User: What surface does this nanobody cover on its target, an Hpt domain protein from Treponema?

Target: MPRSILNTVSGLDMLSGDTELYETLVDSFFAENVNDKAHFASLAENATQDKGFVSFVHKTKGSAGQIGCEALYDAALALESVLRGKEAGNEAALTRVFFKIYDETFSALRQYRKRI

Starting nanobody: ELQLVESGGGLVQAGGSLTVSCAASGFTVGDVLMGWSRQAPGKERELVAAIAVNGVTIYADTVKGRFTISRDNAKNTLYLQMNSLKPEDTAMYYCAALAADPDDDDKRFRLYWGQGTQVTVSG

In silico complex, binder last:
């Protein structure tokens, strides 16, 4: 099964189907992440040289998981594993994938938010 | 293997206080959405409180101001402090986590539940 950009079913089920609470989690993610994302995105592949980047990727992974952003979770997990030395991999390429999926994910979250 | 084990339930007088705990293994409590739900006899399970990865807390209207959810990452434990308890709070209390199973090839997010701990409030 392909990994979705946004799967709201699991997140809503945890909240007993309460759409308002789910939207609170989405809004919290926007509020917490926007400035950090803008900073690291401006560095592009040089973001891997900034000591705070792995922490940002880790936080993004957790927040993506809680709201059903499956593709972003996977991209963050793969990138974090390499940044922490747990897996071999191309940091620059994984960073590019991470930001691409991040942008797609936030576009999907904005669309979801507008429909409610 | 992901596991959640609740403890700390018991019998308490109305107006009293009780803290229930949820020991987690197989994941870090601060990395996932976690919460407490409860089920009273003859009723459906209902959300009581949740704590998001970023620390934002969410409470059912029926418990706001009386219950506090918290976590201790060092002990890998989730807590629910319950004050001003009412007979209506009598229920089985369940810990829940929304997590991906690392051994699952699909890496799907699933809602994991503990076995529950009974809280009984006598009036």
């Amino acid at each position: 099964m392909p990994r979705s950009i946004l799967n709201t079913v699991s997140g809503l089920d945890m909240l007993s189907g309460d759409t308002e609470l789910y939207e609170t989690l989405v809004d919290s993610f926007f509020a917490e992440n926007v400035n950090d994302k803008a900073h690291f995105a401006s560095l592009a592949e040089n973001a891997t040289q900034d000591k705070g980047f792995v922490s940002f990727v880790h936080k993004t992974k957790g927040s993506a998981g809680q709201i059903g952003c499956e593709a972003l979770y996977d991209a963050a997990l793969a990138l974090e594993s390499v940044l922490r030395g747990k897996e071999a991999g191309n940091e620059a390429a994984l960073t590019r994938v991470f930001f691409k999926i991040y942008d797609e994910t936030f576009s999907a979250l904005r669309q979801y938010r507008k429909r409610i | 293997e992901l596991q959640l084990v609740e403890s700390g339930g018991g019998l308490v007088q109305a107006g009293g206080s009780l803290t229930v705990s949820c020991a987690a293994s197989g994941f870090t409590v601060g990395d996932v959405l976690m919460g407490w739900s409860r089920q009273a006899p003859g009723k459906e399970r209902e959300l009581v409180a949740a704590i998001a990865v970023n620390g934002v807390t969410i409470y059912a209207d029926t418990v706001k101001g009386r219950f506090t959810i918290s976590r201790d990452n060092a002990k890998n434990t989730l807590y629910l402090q319950m004050n001003s308890l009412k007979p209506e709070d009598t229920a089985m209390y369940y810990c829940a986590a929304l997590a991906a199973d690392p051994d699952d090839d699909d890496k799907r997010f699933r809602l994991y539940w503990g076995q529950g701990t009974q809280v009984t409030v006598s009036g």

Reply: It covers a mostly helical face, where the target's nonpolar Met14, Leu15, Leu21 and Leu25 lie alongside Ser28, Glu32, His58, Gln66 and Tyr73. Numbering is sequential along each chain, with no antibody scheme. All structures and binding effects here are computed, and only experiments could confirm them.

User: The binder's Asp31 hydrogen-bonds to target His58, while its Met34 and Arg108 graze target Met14 and Arg3. Is D31A+M34L+R108L predicted to bind more strongly than the start, or more weakly?

Reply: Far more weakly, with no reliable placement on the target. Losing the hydrogen bond may contribute, but the three effects cannot be separated.

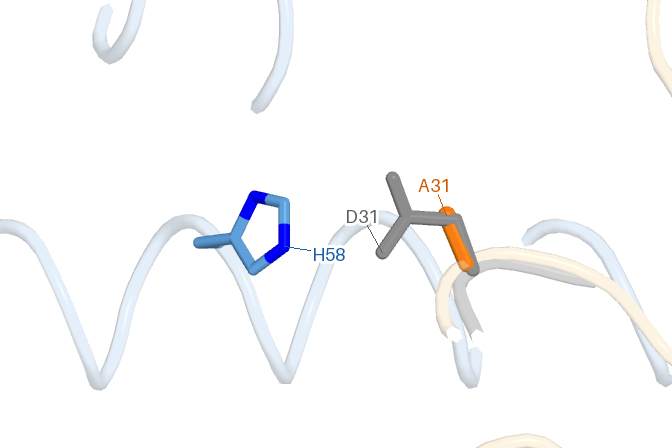
D31A near target His58, with the variant laid onto the earlier pose: old side chain gray, new orange, target residues blue. These views use one predicted model apiece and draw its polar contacts as dashes; the discussion ignores those that don't recur across predictions.

User: Ala52 in CDR2 brushes target Leu25 and Gln66. Does A52L hurt binding?

Reply: Yes, predicted binding suffers. The binder's position becomes uncertain, perhaps because leucine needs more room than this spot offers.

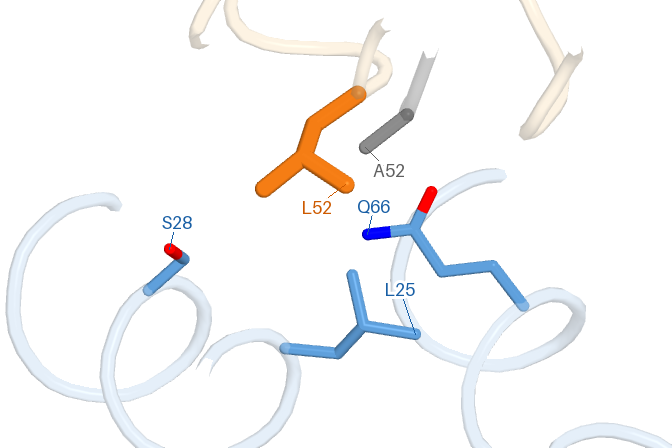
A52L beside target Leu25, Ser28 and Gln66.

User: Ile58 in CDR2 rests on target Leu21 and Leu25. Does I58L improve recognition?

Reply: Yes, modelled recognition improves, making this the running best. Leucine keeps both contacts and adds target Thr24, so its different branching probably fits this helix better.

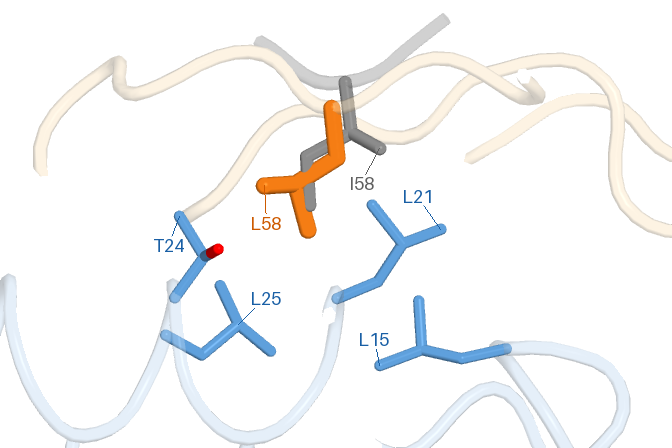
I58L among target Leu15, Leu21, Thr24 and Leu25.

User: Gly35 in CDR1 just reaches target Met14. Does adding G35I make a stronger binder or a weaker one?

Reply: A weaker one, as computed. Isoleucine grazes target Leu21 and the binder shifts. Some contacts form elsewhere, but its Leu33 loses target Met14, and its framework Leu47 loses target Leu15 and Ser16. The added bulk seems to disturb the seating.

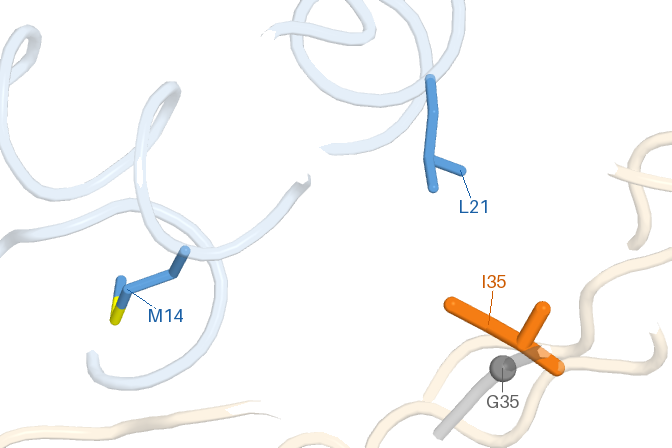
G35I with target Met14 and Leu21.

User: Does A52T, at the alanine bordering target Leu25 and Gln66, impair binding?

Reply: Yes, in the prediction. Threonine presses against target Leu25, but the binder's Leu33, Asn54 and Ala96 lose contacts with target Leu25, Ser28 and Met14, respectively. As with leucine, crowding is a plausible cause.

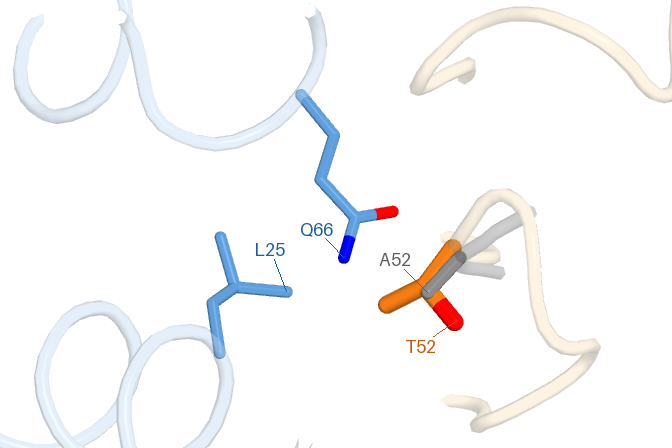
A52T beside target Leu25 and Gln66.

User: Binder Asp31 bonds to target His58, binder Leu33 meets target Met14, Leu25 and Gln66, and binder Leu98 meets target Ser10 and Gln66. Does D31Y+L33H+L98T aid recognition?

Reply: No, predicted recognition is far worse, and no dependable pose emerges. Making two interface leucines more polar could be costly, though no single mutation can be blamed.

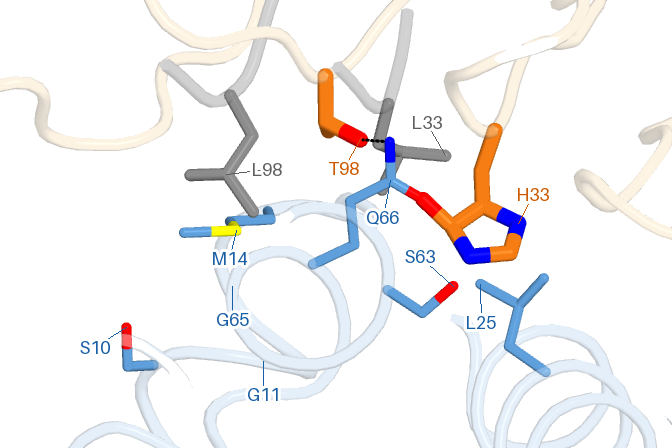
L98T and L33H with target Ser10, Met14, Leu25 and Gln66.

User: Val56 in CDR2 skims target Ser28. Is V56L stronger or weaker than the running best?

Reply: It is predicted to be stronger, and is carried forward with I58L. Leucine lightly touches target Thr24, Leu25 and Ser28, suggesting that its extra reach covers more of the helix.

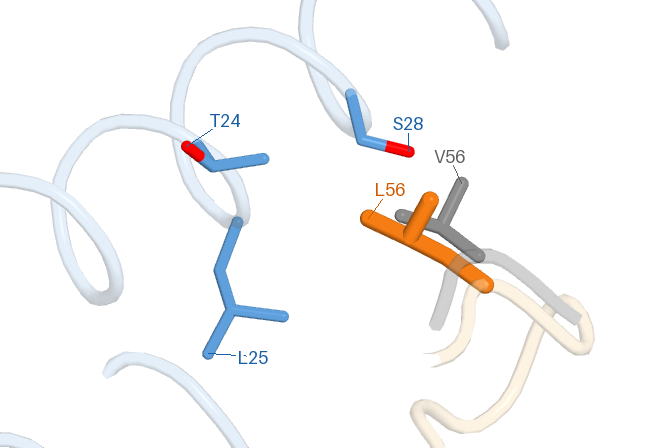
V56L along target Thr24, Leu25 and Ser28.

User: Binder Asp31 bonds to target His58, and the backbones of binder Lys107 and Phe109 bond to target Arg3 and Ser10. That phenylalanine also lies against target Gly65 and Tyr73. Does D31H+K107E+F109M hurt binding?

Reply: Yes, computed binding weakens. Methionine keeps the packing, but histidine only grazes target His58 and Gly62, and glutamate target Tyr73 and Leu77. Binder Arg108 also meets the like-charged target Arg3. The lost hydrogen bonds may matter, but no mutation is isolated.

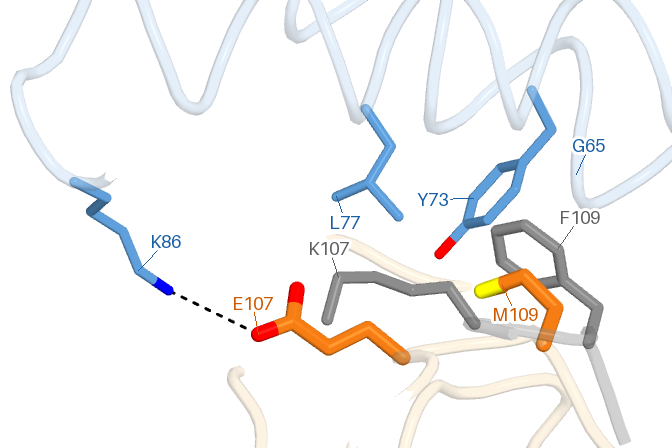
F109M and K107E near target Gly65, Tyr73, Leu77 and Lys86, with the old binder laid onto the new pose.

User: Arg108 in CDR3 has only glancing contact with target Arg3. Does R108K improve recognition?

Reply: No, predicted recognition is essentially unaffected, so arginine stays. Lysine retains the charge and the faint contact, which probably explains it.

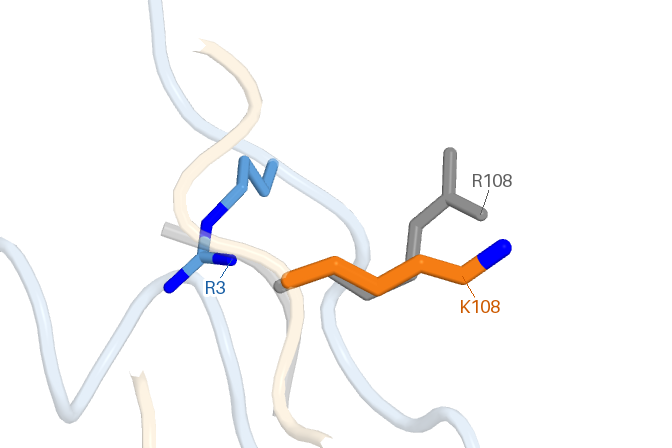
R108K beside target Arg3.

User: Binder Leu58 sits against target Leu21, Thr24 and Leu25. Does the reversal L58I strengthen or weaken binding?

Reply: It weakens modelled binding. The target Thr24 contact disappears, and binder Ala96 loses target Met14, supporting the idea that shape matters between these equally sized side chains.

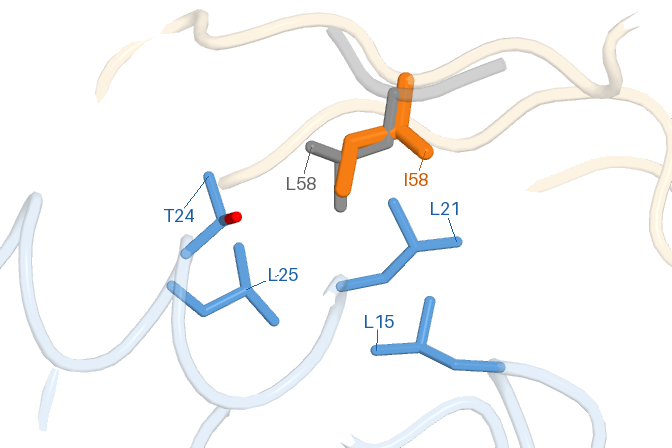
L58I among target Leu15, Leu21, Thr24 and Leu25.

User: Asn54 in CDR2 hydrogen-bonds to target Ser28 and Glu32. Does N54D harm binding?

Reply: No, expected binding is about the same, and asparagine stays. Aspartate keeps only the bond to target Ser28, so the one to Glu32 appears dispensable.

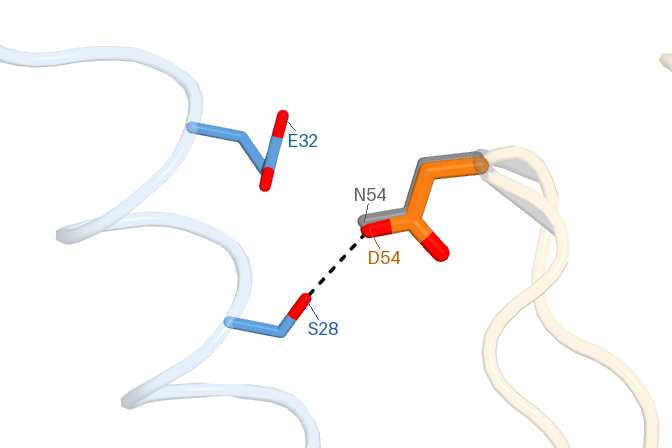
N54D facing target Ser28 and Glu32.

User: Leu98 in CDR3 leans on target Ser10 and Gln66. Does L98S give better recognition?

Reply: No, computed recognition hardly changes, and leucine remains. Serine merely brushes target Ser10 and Met14, suggesting that leucine's packing adds little here.

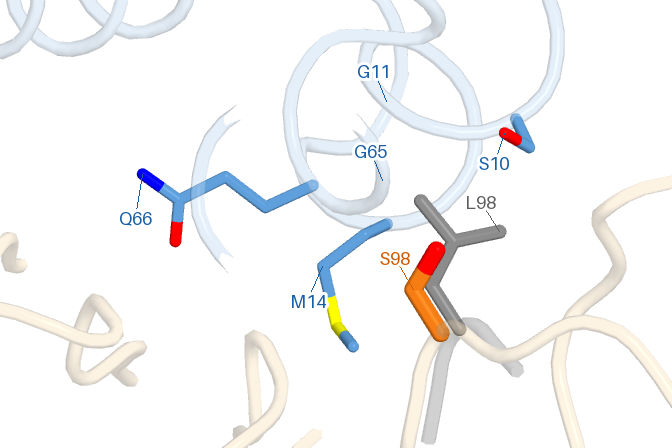
L98S near target Ser10, Met14 and Gln66.

User: Binder Leu56 lightly touches target Thr24, Leu25 and Ser28. Is L56Y a stronger binder or a weaker one?

Reply: A much weaker one, by prediction. Tyrosine settles on target Thr24, while binder Ala96 loses target Met14. The rigid ring may be too large for a site that suits leucine.

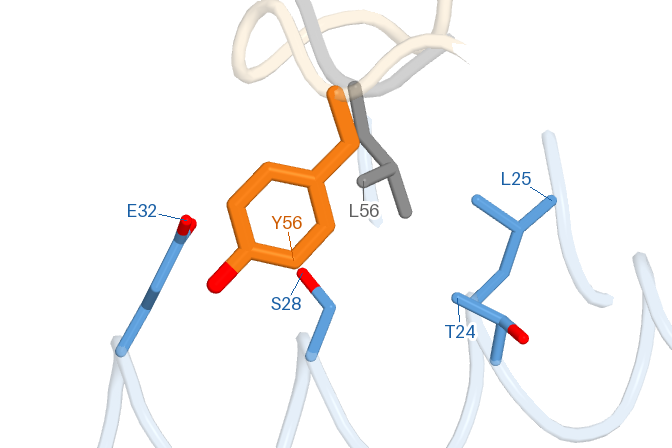
L56Y along target Thr24, Leu25, Ser28 and Glu32.

User: Does L98M, replacing the leucine against target Ser10 and Gln66, hurt binding?

Reply: Yes, modelled binding drops. Methionine trades those contacts for target Met14. Since serine is tolerated, an awkward fit of the longer chain seems likelier than lost packing alone.

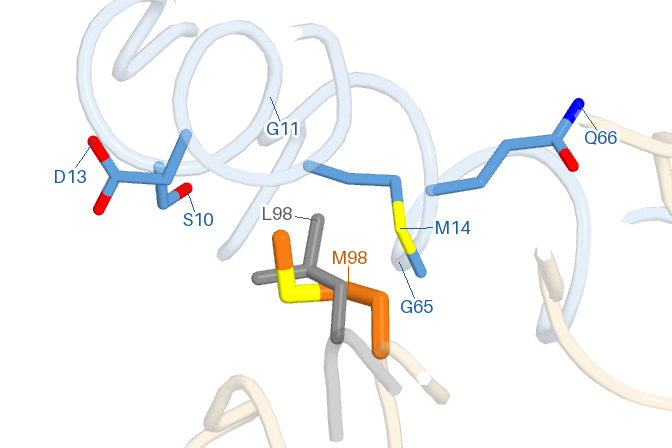
L98M near target Ser10, Asp13, Met14 and Gln66.

User: Does R108T, at the arginine skimming target Arg3, improve recognition?

Reply: No, the prediction is about level, and the mutation is not kept. Threonine also skims target Arg3, so positive charge seems unimportant at this binder position.

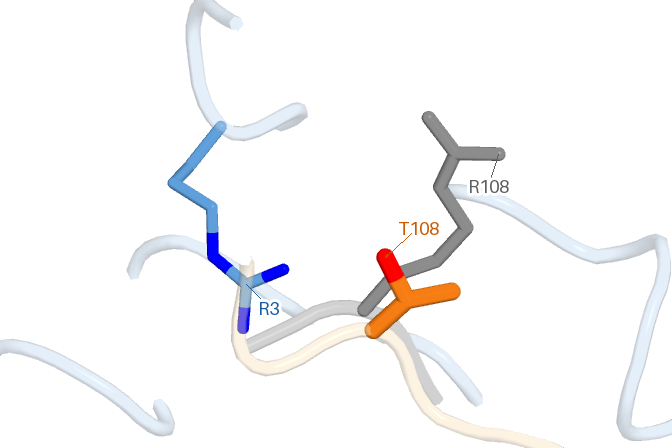
R108T beside target Arg3.

User: Leu33 in CDR1 nestles against target Met14, Leu25 and Gln66. Is L33Q stronger or weaker than the running best?

Reply: Weaker, as modelled. Glutamine keeps target Met14 and Gln66 but loses Leu25. Its polar amide is probably a poor partner for that oily surface.

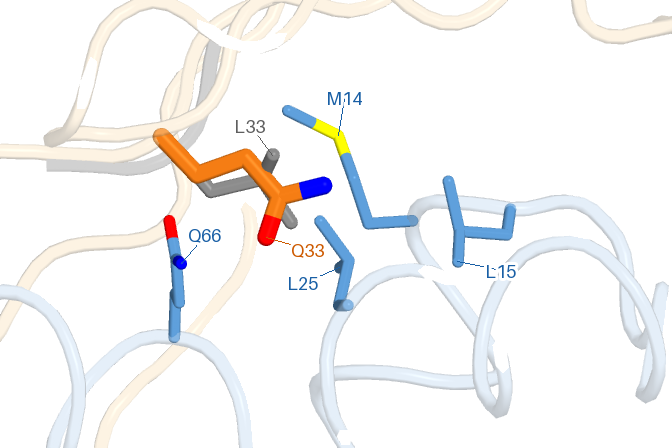
L33Q among target Met14, Leu15, Leu25 and Gln66.

User: Binder Ala52 borders target Leu25 and Gln66, and binder Val53 contacts target Gly62 and Gln66. Binder Phe109 covers target Gly65 and Tyr73, with a backbone bond to Ser10. Does A52S+V53T+F109P hurt binding?

Reply: No, it helps predicted binding, and all three join the running best. Serine keeps alanine's light contacts, threonine keeps target Gly62 and a backbone bond to Gln66, and proline rests only on target Tyr73. Binder Arg108 now lies against target Arg3 despite their like charges. These contacts don't explain the gain or single out a mutation.

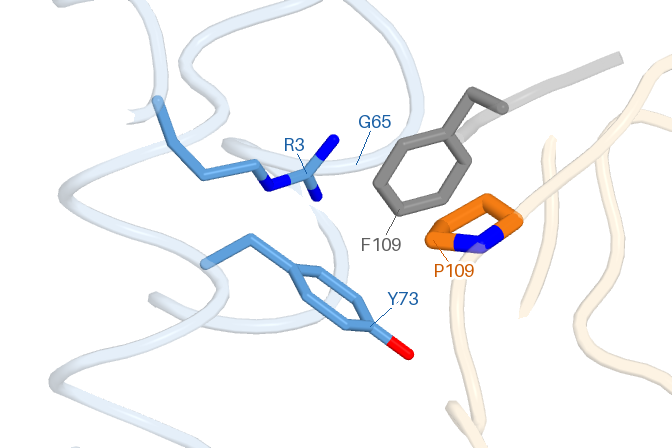
F109P with target Arg3, Gly65 and Tyr73.

User: Ala100 in CDR3 just reaches target Tyr73. Does A100K improve recognition?

Reply: No, computed recognition worsens sharply. Lysine makes the same faint contact, so the cause is unclear, though added length or charge could be responsible.

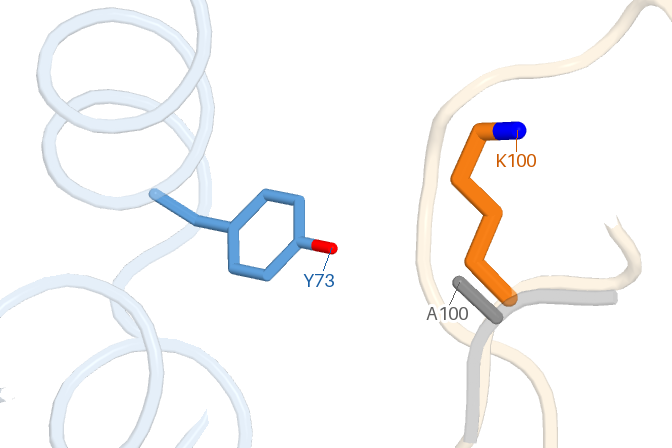
A100K beside target Tyr73.

User: Binder Pro109 rests on target Tyr73. Does P109V make a stronger binder or a weaker one?

Reply: A stronger one in the prediction, and it is kept. Valine contacts target Gly65 as well as Tyr73, and binder Leu98 gains target Met14. A compact nonpolar residue without proline's backbone constraint may let CDR3 settle better.

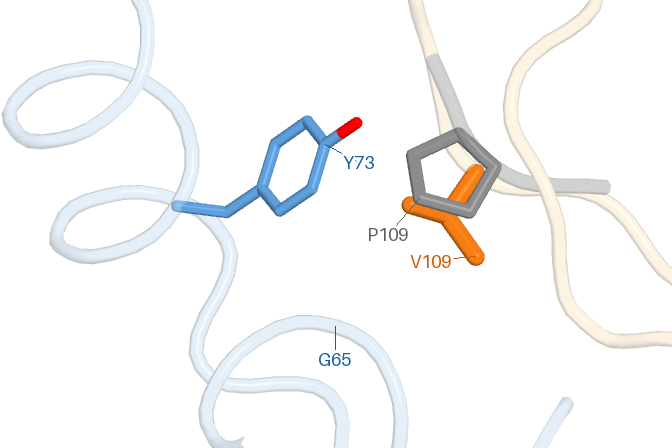
P109V against target Gly65 and Tyr73.

User: Which design is best overall?

Reply: The one carrying A52S+V53T+V56L+I58L+F109V, which has a confidently modelled interface and is predicted to bind far better than the start.

Its sequence: ELQLVESGGGLVQAGGSLTVSCAASGFTVGDVLMGWSRQAPGKERELVAAISTNGLTLYADTVKGRFTISRDNAKNTLYLQMNSLKPEDTAMYYCAALAADPDDDDKRVRLYWGQGTQVTVSG

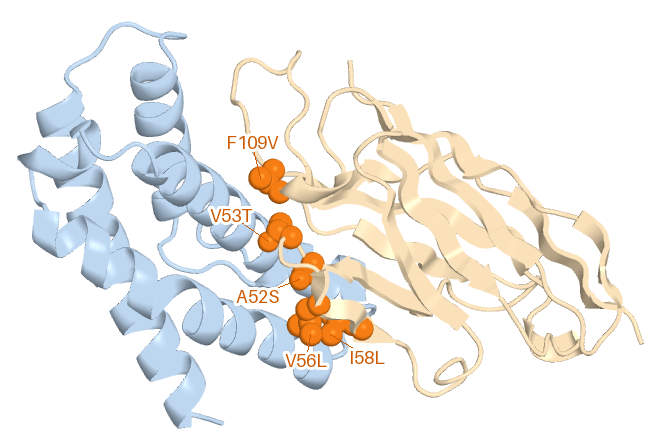
The final complex, with the target pale blue, the binder pale orange and side chains that differ from the start as orange spheres.

User: What does this target want from a binder?

Reply: The predictions favor well-fitted aliphatic side chains: leucines at binder positions 33, 56 and 58 over the patch around target Leu25, and valine over proline at binder position 109, against target Gly65 and Tyr73. The binder's Leu47 and Leu111 extend the cover to target Leu15 and Met14, though neither is varied.

Hydrogen bonds complete the modelled interface, from binder Asp31 to target His58, binder Asn54 to target Ser28 and Glu32, and the backbone of binder Thr53 to target Gln66. The value of Asp31 is uncertain, since it changes only alongside other mutations. The binder tolerates aspartate at 54, serine at 98, and lysine or threonine at 108.

The predictions also favor keeping binder positions 35, 52 and 100 small, and avoiding glutamine at 33, tyrosine at 56, isoleucine at 58 and methionine at 98.